# Nanobody substitutions at the surface of TusB

The target was TusB, a sulfurtransferase complex subunit from Halomonadaceae: MLHILNKPPHSDAAVQMLNALSNGDSVVLIEDGVQAALYPEWQGWATSAASIFMLAEDAISRGIHSIAITHGLPLIEMDGFVALTEQHEQIISWY

The starting binder was a 113-residue nanobody (VHH): DVQLQASGGGSVQAGGSLRLSCVASQNNINYFLFGWYRQVPGSQRERVALILKDYIRYAGSVEGRFTISRDNAKNSIYLQMNNLKPEDSAVYYCRANPRFLYWGQGTQVTVSS

Folding the sequences together gives this model.
């Protein structure tokens, strides 16, 4: 399943998403969801159930792209995001 | 939930134009991924065009000829298809991802030589 989250890591939406993750899931953090780069303690970074990516374009527009690079946090470009939406039969947005 | 209504298909001579429409039932489509896909029988669906907010991408085979656009007031996305070629003949599907992934019913496009 592909999860899309546009809310910050301590939001109810982010907590509900983390509780719904299963092995083989992917997560794309968009918009305010890229704020997770500012919270190294976020439990999403510790999960092994899913691959979590930040949309690079939103990280750039919100001024956190260099923080993500410095900390080795996963970034995904728009073409990679589109590919994920085509690789998963089920997609859920958390907002 | 989003309900998608695709229309505007038909038959046209090569070099002609068609405009496909897809109407979404949910407001605020600016935060959703919208796309047009096409399928020829016996093949997988292929991406034709997509829009996410203001980001737009086209398949190389249609770039310069097709234009995706949206009208947020009407909750609609469009595909303007110009200079149509016989290889553009397919069933065209619209797709949206507001909360769950939805596909519209297909609309047939047929381009004659």
């Amino acid at each position: 399943m592909l999860h899309i989250l546009n809310k910050p890591p301590h939001s109810d939406a982010a907590v509900q998403m983390l509780n719904a993750l299963s092995n083989g899931d992917s997560v794309v953090l968009i918009e305010d969801g890229v704020q997770a780069a500012l919270y190294p303690e976020w439990q999403g970074w510790a999960t092994s159930a899913a691959s979590i990516f930040m949309l690079a374009e939103d990280a750039i527009s919100r001024g956190i792209h260099s923080i993500a690079i410095t900390h080795g946090l996963p970034l995904i470009e728009m073409d990679g995001f589109v590919a994920l939406t085509e690789q998963h039969e089920q997609i859920i947005s958390w907002y | 939930d989003v309900q998608l209504q695709a229309s505007g298909g038909g038959s046209v001579q090569a070099g002609g134009s068609l405009r496909l429409s897809c109407v979404a039932s949910q407001n605020n489509i600016n935060y959703f991924l919208f796309g047009w896909y096409r399928q020829v029988p016996g093949s997988q669906r292929e991406r034709v065009a997509l829009i996410l907010k203001d980001y737009i991408r086209y398949a190389g085979s249609v770039e310069g000829r097709f234009t995706i656009s949206r009208d947020n007031a009407k909750n609609s996305i469009y595909l303007q298809m110009n200079n149509l070629k016989p290889e553009d003949s397919a069933v065209y599907y619209c797709r949206a991802n507001p909360r769950f992934l939805y596909w519209g019913q297909g609309t047939q496009v047929t381009v004659s030589s």

The site on the target took in a helical stretch from Met78 to Glu86, a strand from Ile91 to Ser93 leading toward the terminal Tyr95, and nearby residues including Ile4, Ile30, Glu31, Leu55, Glu57 and Asp58. Numbering is sequential along each chain and follows no antibody scheme, and substitutions are always in the binder.

All structures and binding effects here were inferred by computation, and none was observed at the bench. Each variant was built on the current lead and compared with it, beginning with the starting nanobody.

## 1. Leu50Phe and Asn97Gly

This variant enlarged a CDR2 leucine and removed a CDR3 side chain. The starting nanobody could not be placed reliably on the target, so neither residue had known contacts. The pair was predicted to make the binder less potent than the current lead. The pose remained uncertain, and the loss could not be assigned to either substitution.

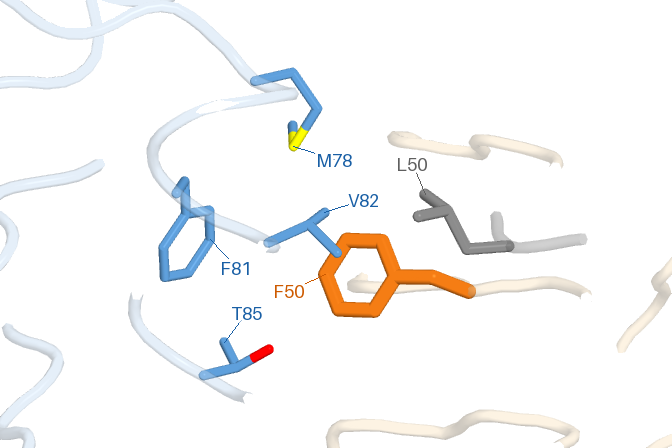
Leu50Phe near target Met78, Phe81, Val82 and Thr85, with the old side chain in gray, the new one in orange and target residues in blue. These views use one predicted model apiece and draw its polar contacts as dashes; a bond that most other predictions lack is treated as absent in the text.

## 2. Arg99Glu

Arg99, in CDR3, had no dependable contacts when its charge was reversed. Predicted affinity stood level with that of the current lead. The binding mode was still unresolved, so this said little about charge preference.

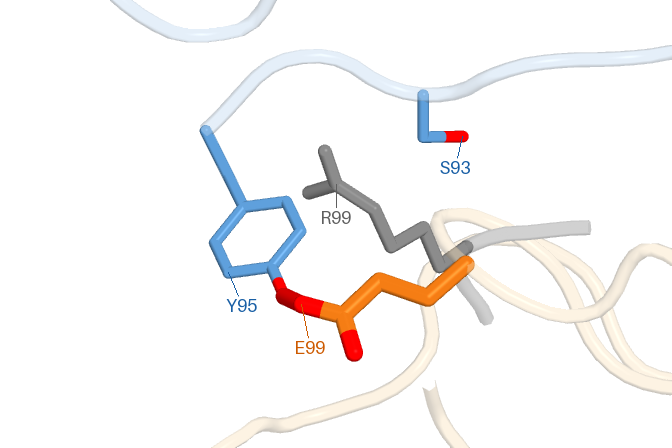
Arg99Glu with target Ser93 and Tyr95.

## 3. Leu50Glu

Here an acid replaced CDR2 Leu50, whose partners were still undefined. Against the current lead, the prediction was weaker binding. Burying a carboxylate is costly, but with no trustworthy pose that explanation was only a guess.

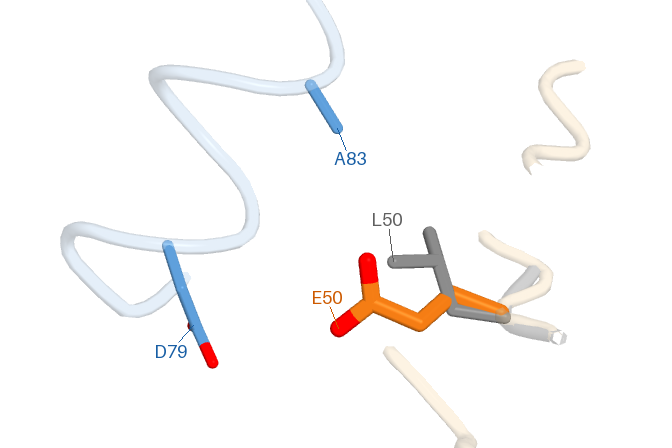
Leu50Glu with target Asp79 and Ala83, the old binder laid onto the new pose.

## 4. Arg99Ser

Arg99, still without assignable contacts, was cut back to a small polar residue. The model suggested this left the binder about as potent as the current lead. As with glutamate, no clear pose emerged, and the starting nanobody stayed in place.

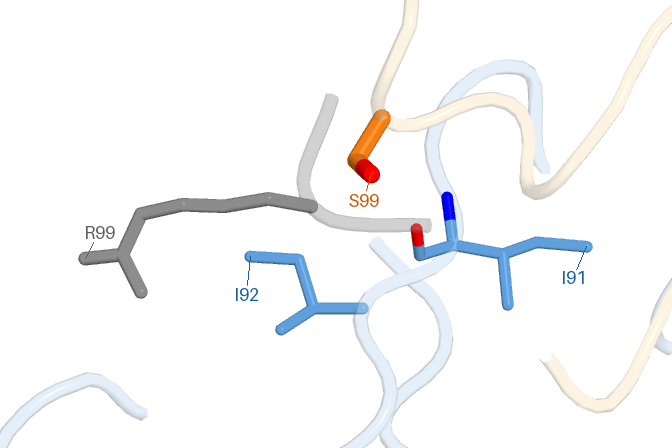
Arg99Ser with target Ile91 and Ile92, the old binder laid onto the new pose.

## 5. Pro98Ala

CDR3 Pro98 also had no established partner. With alanine there, computed affinity rose above that of the current lead, and the substitution was carried forward.

The nanobody now took a credible pose, with a backbone hydrogen bond between Ala98 and target Ser93. Proline restricts the main chain and lacks an amide hydrogen, so removing it probably let CDR3 line up along the target strand.

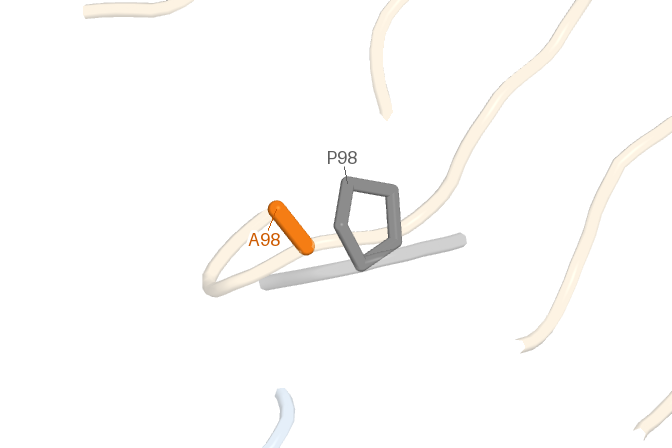
Pro98Ala, with no target residue close enough to be drawn.

## 6. Arg95Glu

Arg95, at the base of CDR3, donated a hydrogen bond to the backbone of target Thr85. Glutamate versus the current lead came out weaker in the prediction, and the pose became unreliable. A carboxylate cannot donate that bond, and it may also have been repelled by target Glu86.

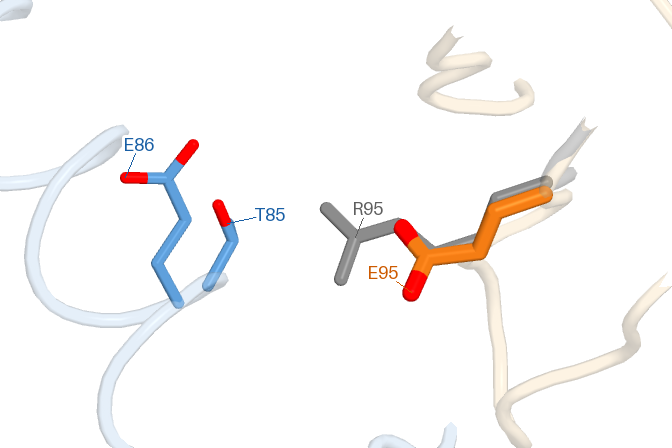
Arg95Glu with target Thr85 and Glu86, the variant laid onto the earlier design's pose.

## 7. Asn30Val and Arg99Trp

CDR1 Asn30 only grazed target Asn6, while Arg99 made a main-chain to main-chain hydrogen bond with target Ser93. Together the substitutions were predicted to render the binder far less potent than the current lead.

No convincing pose survived. A bulky indole might have disturbed the strand pairing, but the valine could equally have been responsible.

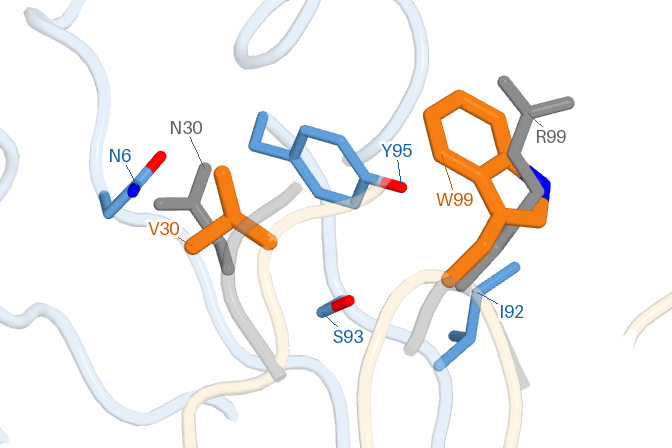
Arg99Trp and Asn30Val with target Asn6, Ile92, Ser93 and Tyr95.

## 8. Ala98Tyr

Ala98 had a backbone hydrogen bond with target Ser93. Modelled affinity with tyrosine stood about level with the current lead, which kept alanine.

Tyr98 only brushed target Ser93 and Tyr95, and the hydrogen bond was no longer evident. Since such different side chains performed alike, the earlier gain probably came from losing proline more than from gaining alanine.

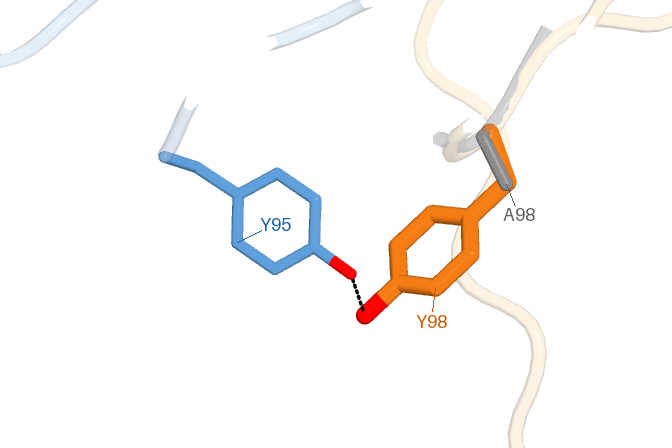
Ala98Tyr beside target Tyr95.

## 9. Tyr55Glu

CDR2 Tyr55 lay against target Met78 and Val82 and hydrogen-bonded to target Asp79. Compared with the current lead, glutamate was predicted to be equivalent, and it was not adopted.

Glu55 retained only the Met78 contact, while binder Arg57 also settled against that methionine. This new packing may have offset what the ring had provided.

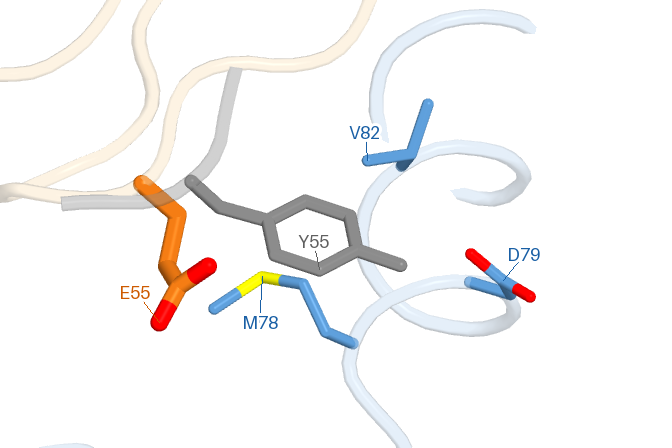
Tyr55Glu with target Met78, Asp79 and Val82.

## 10. Leu50Trp and Arg95Lys

Leu50 rested on target Val82, and Arg95 bonded to the backbone of target Thr85. The double substitution was expected to leave the binder less potent than the current lead.

The variant had no dependable pose. Tryptophan may have crowded the helix, and lysine keeps arginine's charge without its reach or hydrogen-bonding geometry. Either could have caused the loss.

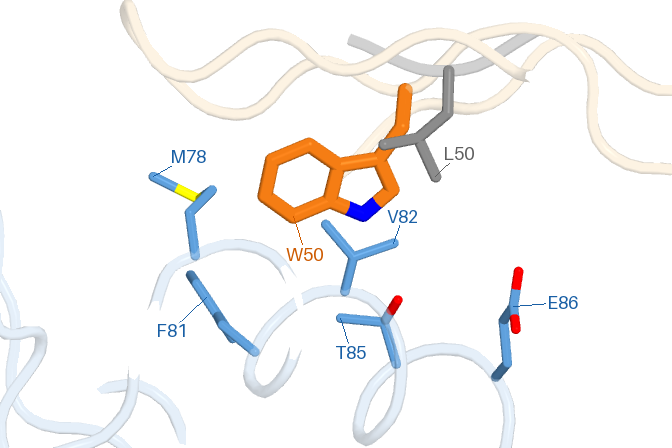
Leu50Trp with target Met78, Phe81, Val82, Thr85 and Glu86.

## 11. Asn97Ile

CDR3 Asn97 hydrogen-bonded to target Ser93. Predicted affinity with isoleucine stood far above that of the current lead, and this variant took over.

Ile97 packed against target Thr85 and Ile91, where helix and strand lie together. Covering that nonpolar surface was apparently worth more than the polar bond. CDR2 shifted too: binder Lys53 traded its salt bridge with target Asp58 for one with Glu31, and binder Leu52 and Tyr55 lost contact with target Val82.

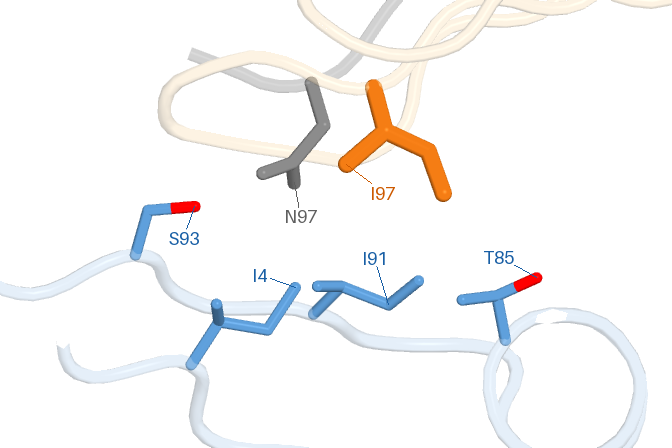
Asn97Ile with target Ile4, Thr85, Ile91 and Ser93.

## 12. Leu52Phe

CDR2 Leu52 sat against target Met78 and Phe81. Phenylalanine versus the current lead was computed to be equivalent, so leucine stayed. The ring touched the same residues, suggesting that leucine already covered this hydrophobic patch adequately.

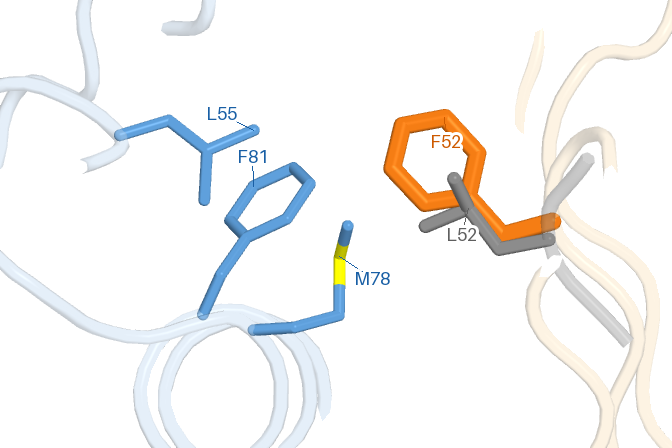
Leu52Phe with target Leu55, Met78 and Phe81.

## 13. Arg95Ser

Arg95 now packed against target Thr85 and hydrogen-bonded to both its side chain and backbone. Serine was predicted to make the binder far less potent than the current lead.

The model no longer settled on a pose. Serine is probably too short to reach Thr85. Unlike glutamate it added no negative charge, which pointed to the arginine itself as an anchor.

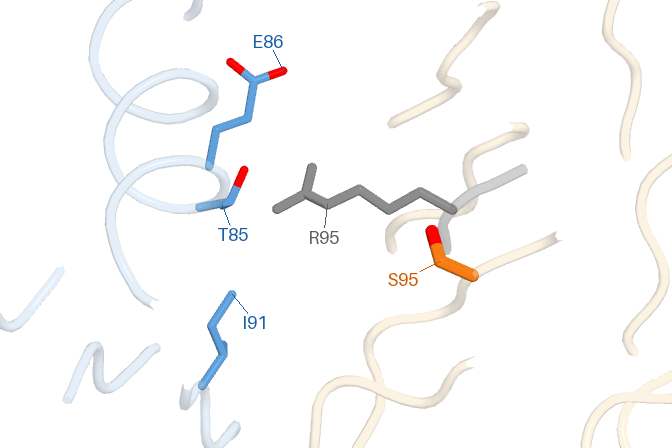
Arg95Ser with target Thr85, Glu86 and Ile91.

## 14. Leu101Phe

CDR3 Leu101 packed against target Ile91. With phenylalanine, expected affinity fell far below that of the current lead, and the binding mode became uncertain. Both residues are hydrophobic, so shape was the likely problem: a flat, rigid ring may not have fitted where the branched leucine did.

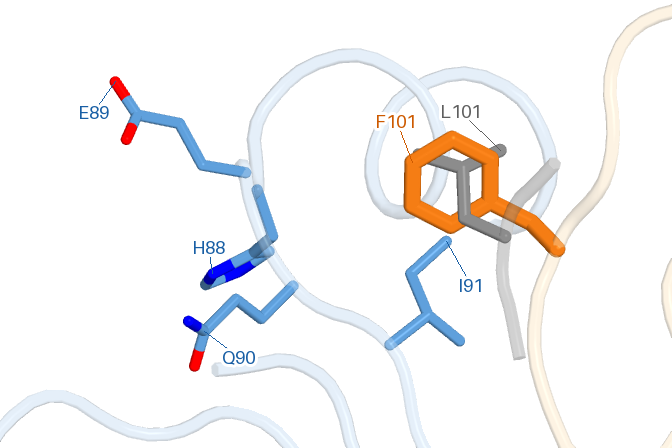
Leu101Phe with target His88, Glu89, Gln90 and Ile91.

## 15. Phe32Leu and Lys53Arg

CDR1 Phe32 contacted target Ile4 and Phe81, and CDR2 Lys53 formed a salt bridge with target Glu31. Against the current lead, the pair was predicted to bind more strongly, and both were carried forward.

Leu32 kept the old contacts and added target Ile30. Arg53 bridged target Glu31, Glu57 and Asp58, while binder Tyr55 regained target Val82. A broad guanidinium suits a cluster of acids, and leucine may have nestled better into its hydrophobic patch. Neither was tested alone, so the credit could not be divided.

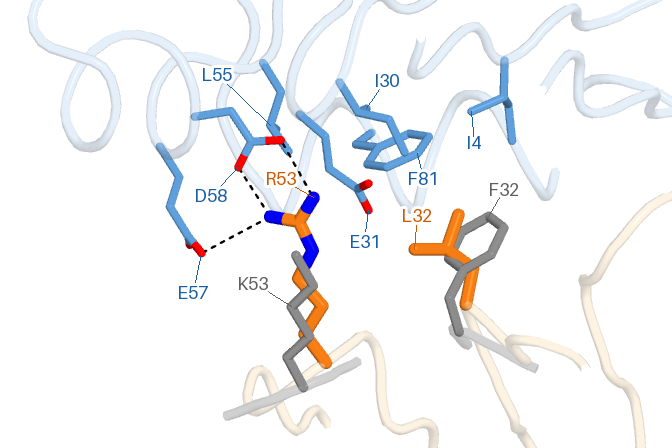
Lys53Arg and Phe32Leu with target Ile4, Ile30, Glu31, Glu57, Asp58 and Phe81.

## 16. Tyr55Phe

Tyr55 lay across target Met78, Asp79 and Val82. Removing its hydroxyl was predicted to leave the binder as potent as the current lead, and tyrosine was retained. Phe55 made the same contacts. Taken with the glutamate variant, this suggested a forgiving position.

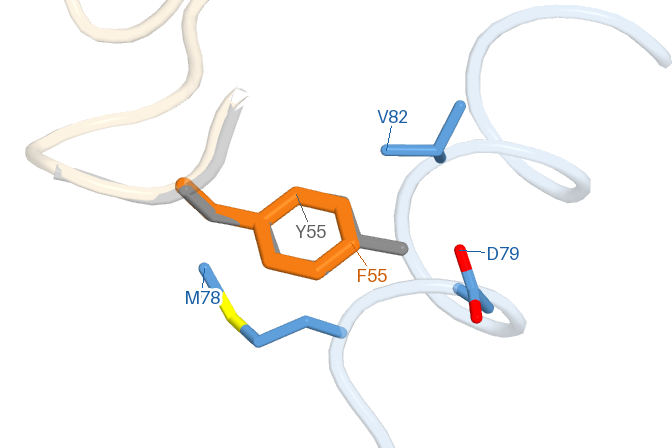
Tyr55Phe with target Met78, Asp79 and Val82.

## 17. Leu52Phe with Leu32 and Arg53 present

Leu52 still contacted target Met78 and Phe81 in this background. Computed affinity with phenylalanine stood level with the current lead, which was unchanged.

Phe52 additionally reached target Leu55, but binder Leu32 lost target Phe81 and binder Arg53 lost its bridge to target Glu57. The larger ring seemed to gain contact at its neighbors' expense.

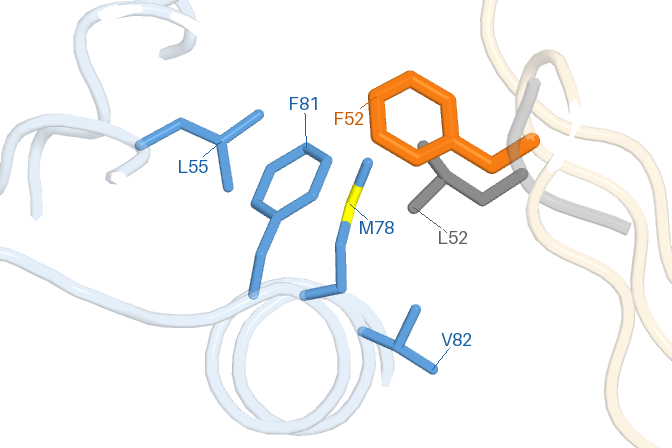
Leu52Phe with target Leu55, Met78, Phe81 and Val82.

## 18. Arg99His and Phe100Ile

In CDR3, Arg99 paired its backbone with target Ser93 and leaned on target Tyr95, while Phe100 packed against target Ile92. This pair versus the current lead gave weaker predicted binding.

His99 preserved the arginine's contacts, whereas Ile100 made only glancing contact with target Ile91 and Ile92. Lost aromatic packing was a plausible cause, though an effect of histidine could not be excluded.

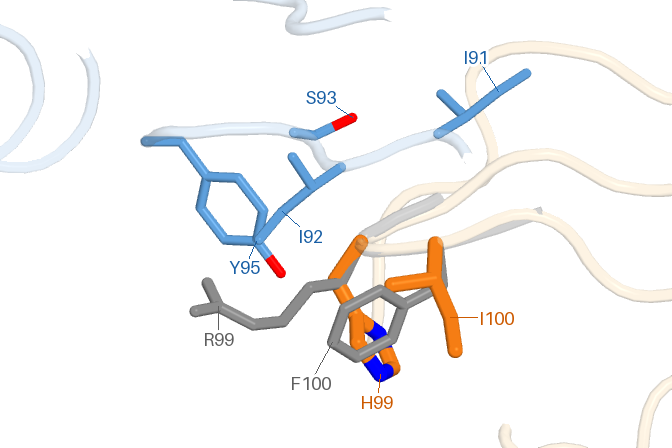
Arg99His and Phe100Ile with target Ile91, Ile92, Ser93 and Tyr95.

## The resulting design and what TusB favors

The best design was variant 15, carrying Phe32Leu, Lys53Arg, Asn97Ile and Pro98Ala. It had a confidently modelled interface and was predicted to bind far better than the starting nanobody.

Final sequence: DVQLQASGGGSVQAGGSLRLSCVASQNNINYLLFGWYRQVPGSQRERVALILRDYIRYAGSVEGRFTISRDNAKNSIYLQMNNLKPEDSAVYYCRAIARFLYWGQGTQVTVSS

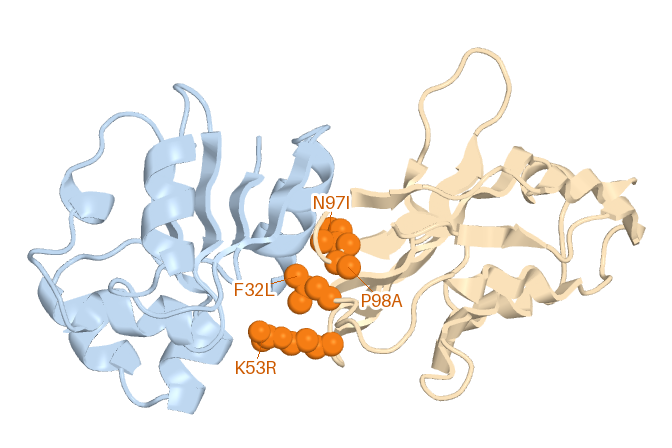
The whole final complex, with the target in pale blue, the binder in pale orange and side chains that differ from the start as orange spheres.

The predictions favored a CDR3 able to run along the target strand, with binder positions 98 and 99 making backbone hydrogen bonds to target Ser93. Hydrophobic side chains flanked that pairing: Ile97 on target Thr85 and Ile91, Phe100 on target Ile92, and Leu101 on target Ile91. Binder Arg95 anchored the loop to target Thr85, and every variant that replaced it was predicted to be weaker.

Elsewhere, the favored design used leucines at binder positions 32, 50 and 52 to cover target Ile4, Ile30, Met78, Phe81 and Val82. Binder Arg53 met the acidic cluster of target Glu31, Glu57 and Asp58. Framework Tyr37 and Arg47 engaged target Glu86 through a hydrogen bond and a salt bridge, though neither was varied.

Binder position 55 was tolerant, and extra bulk at 52 or 98 brought no predicted gain. The predictions argued against proline at 98, asparagine at 97, phenylalanine at 101, an acid at 50, and a short or acidic residue at 95. Aromatics at 50, tryptophan at 99 and isoleucine at 100 also warranted caution, although each was tested only alongside another substitution.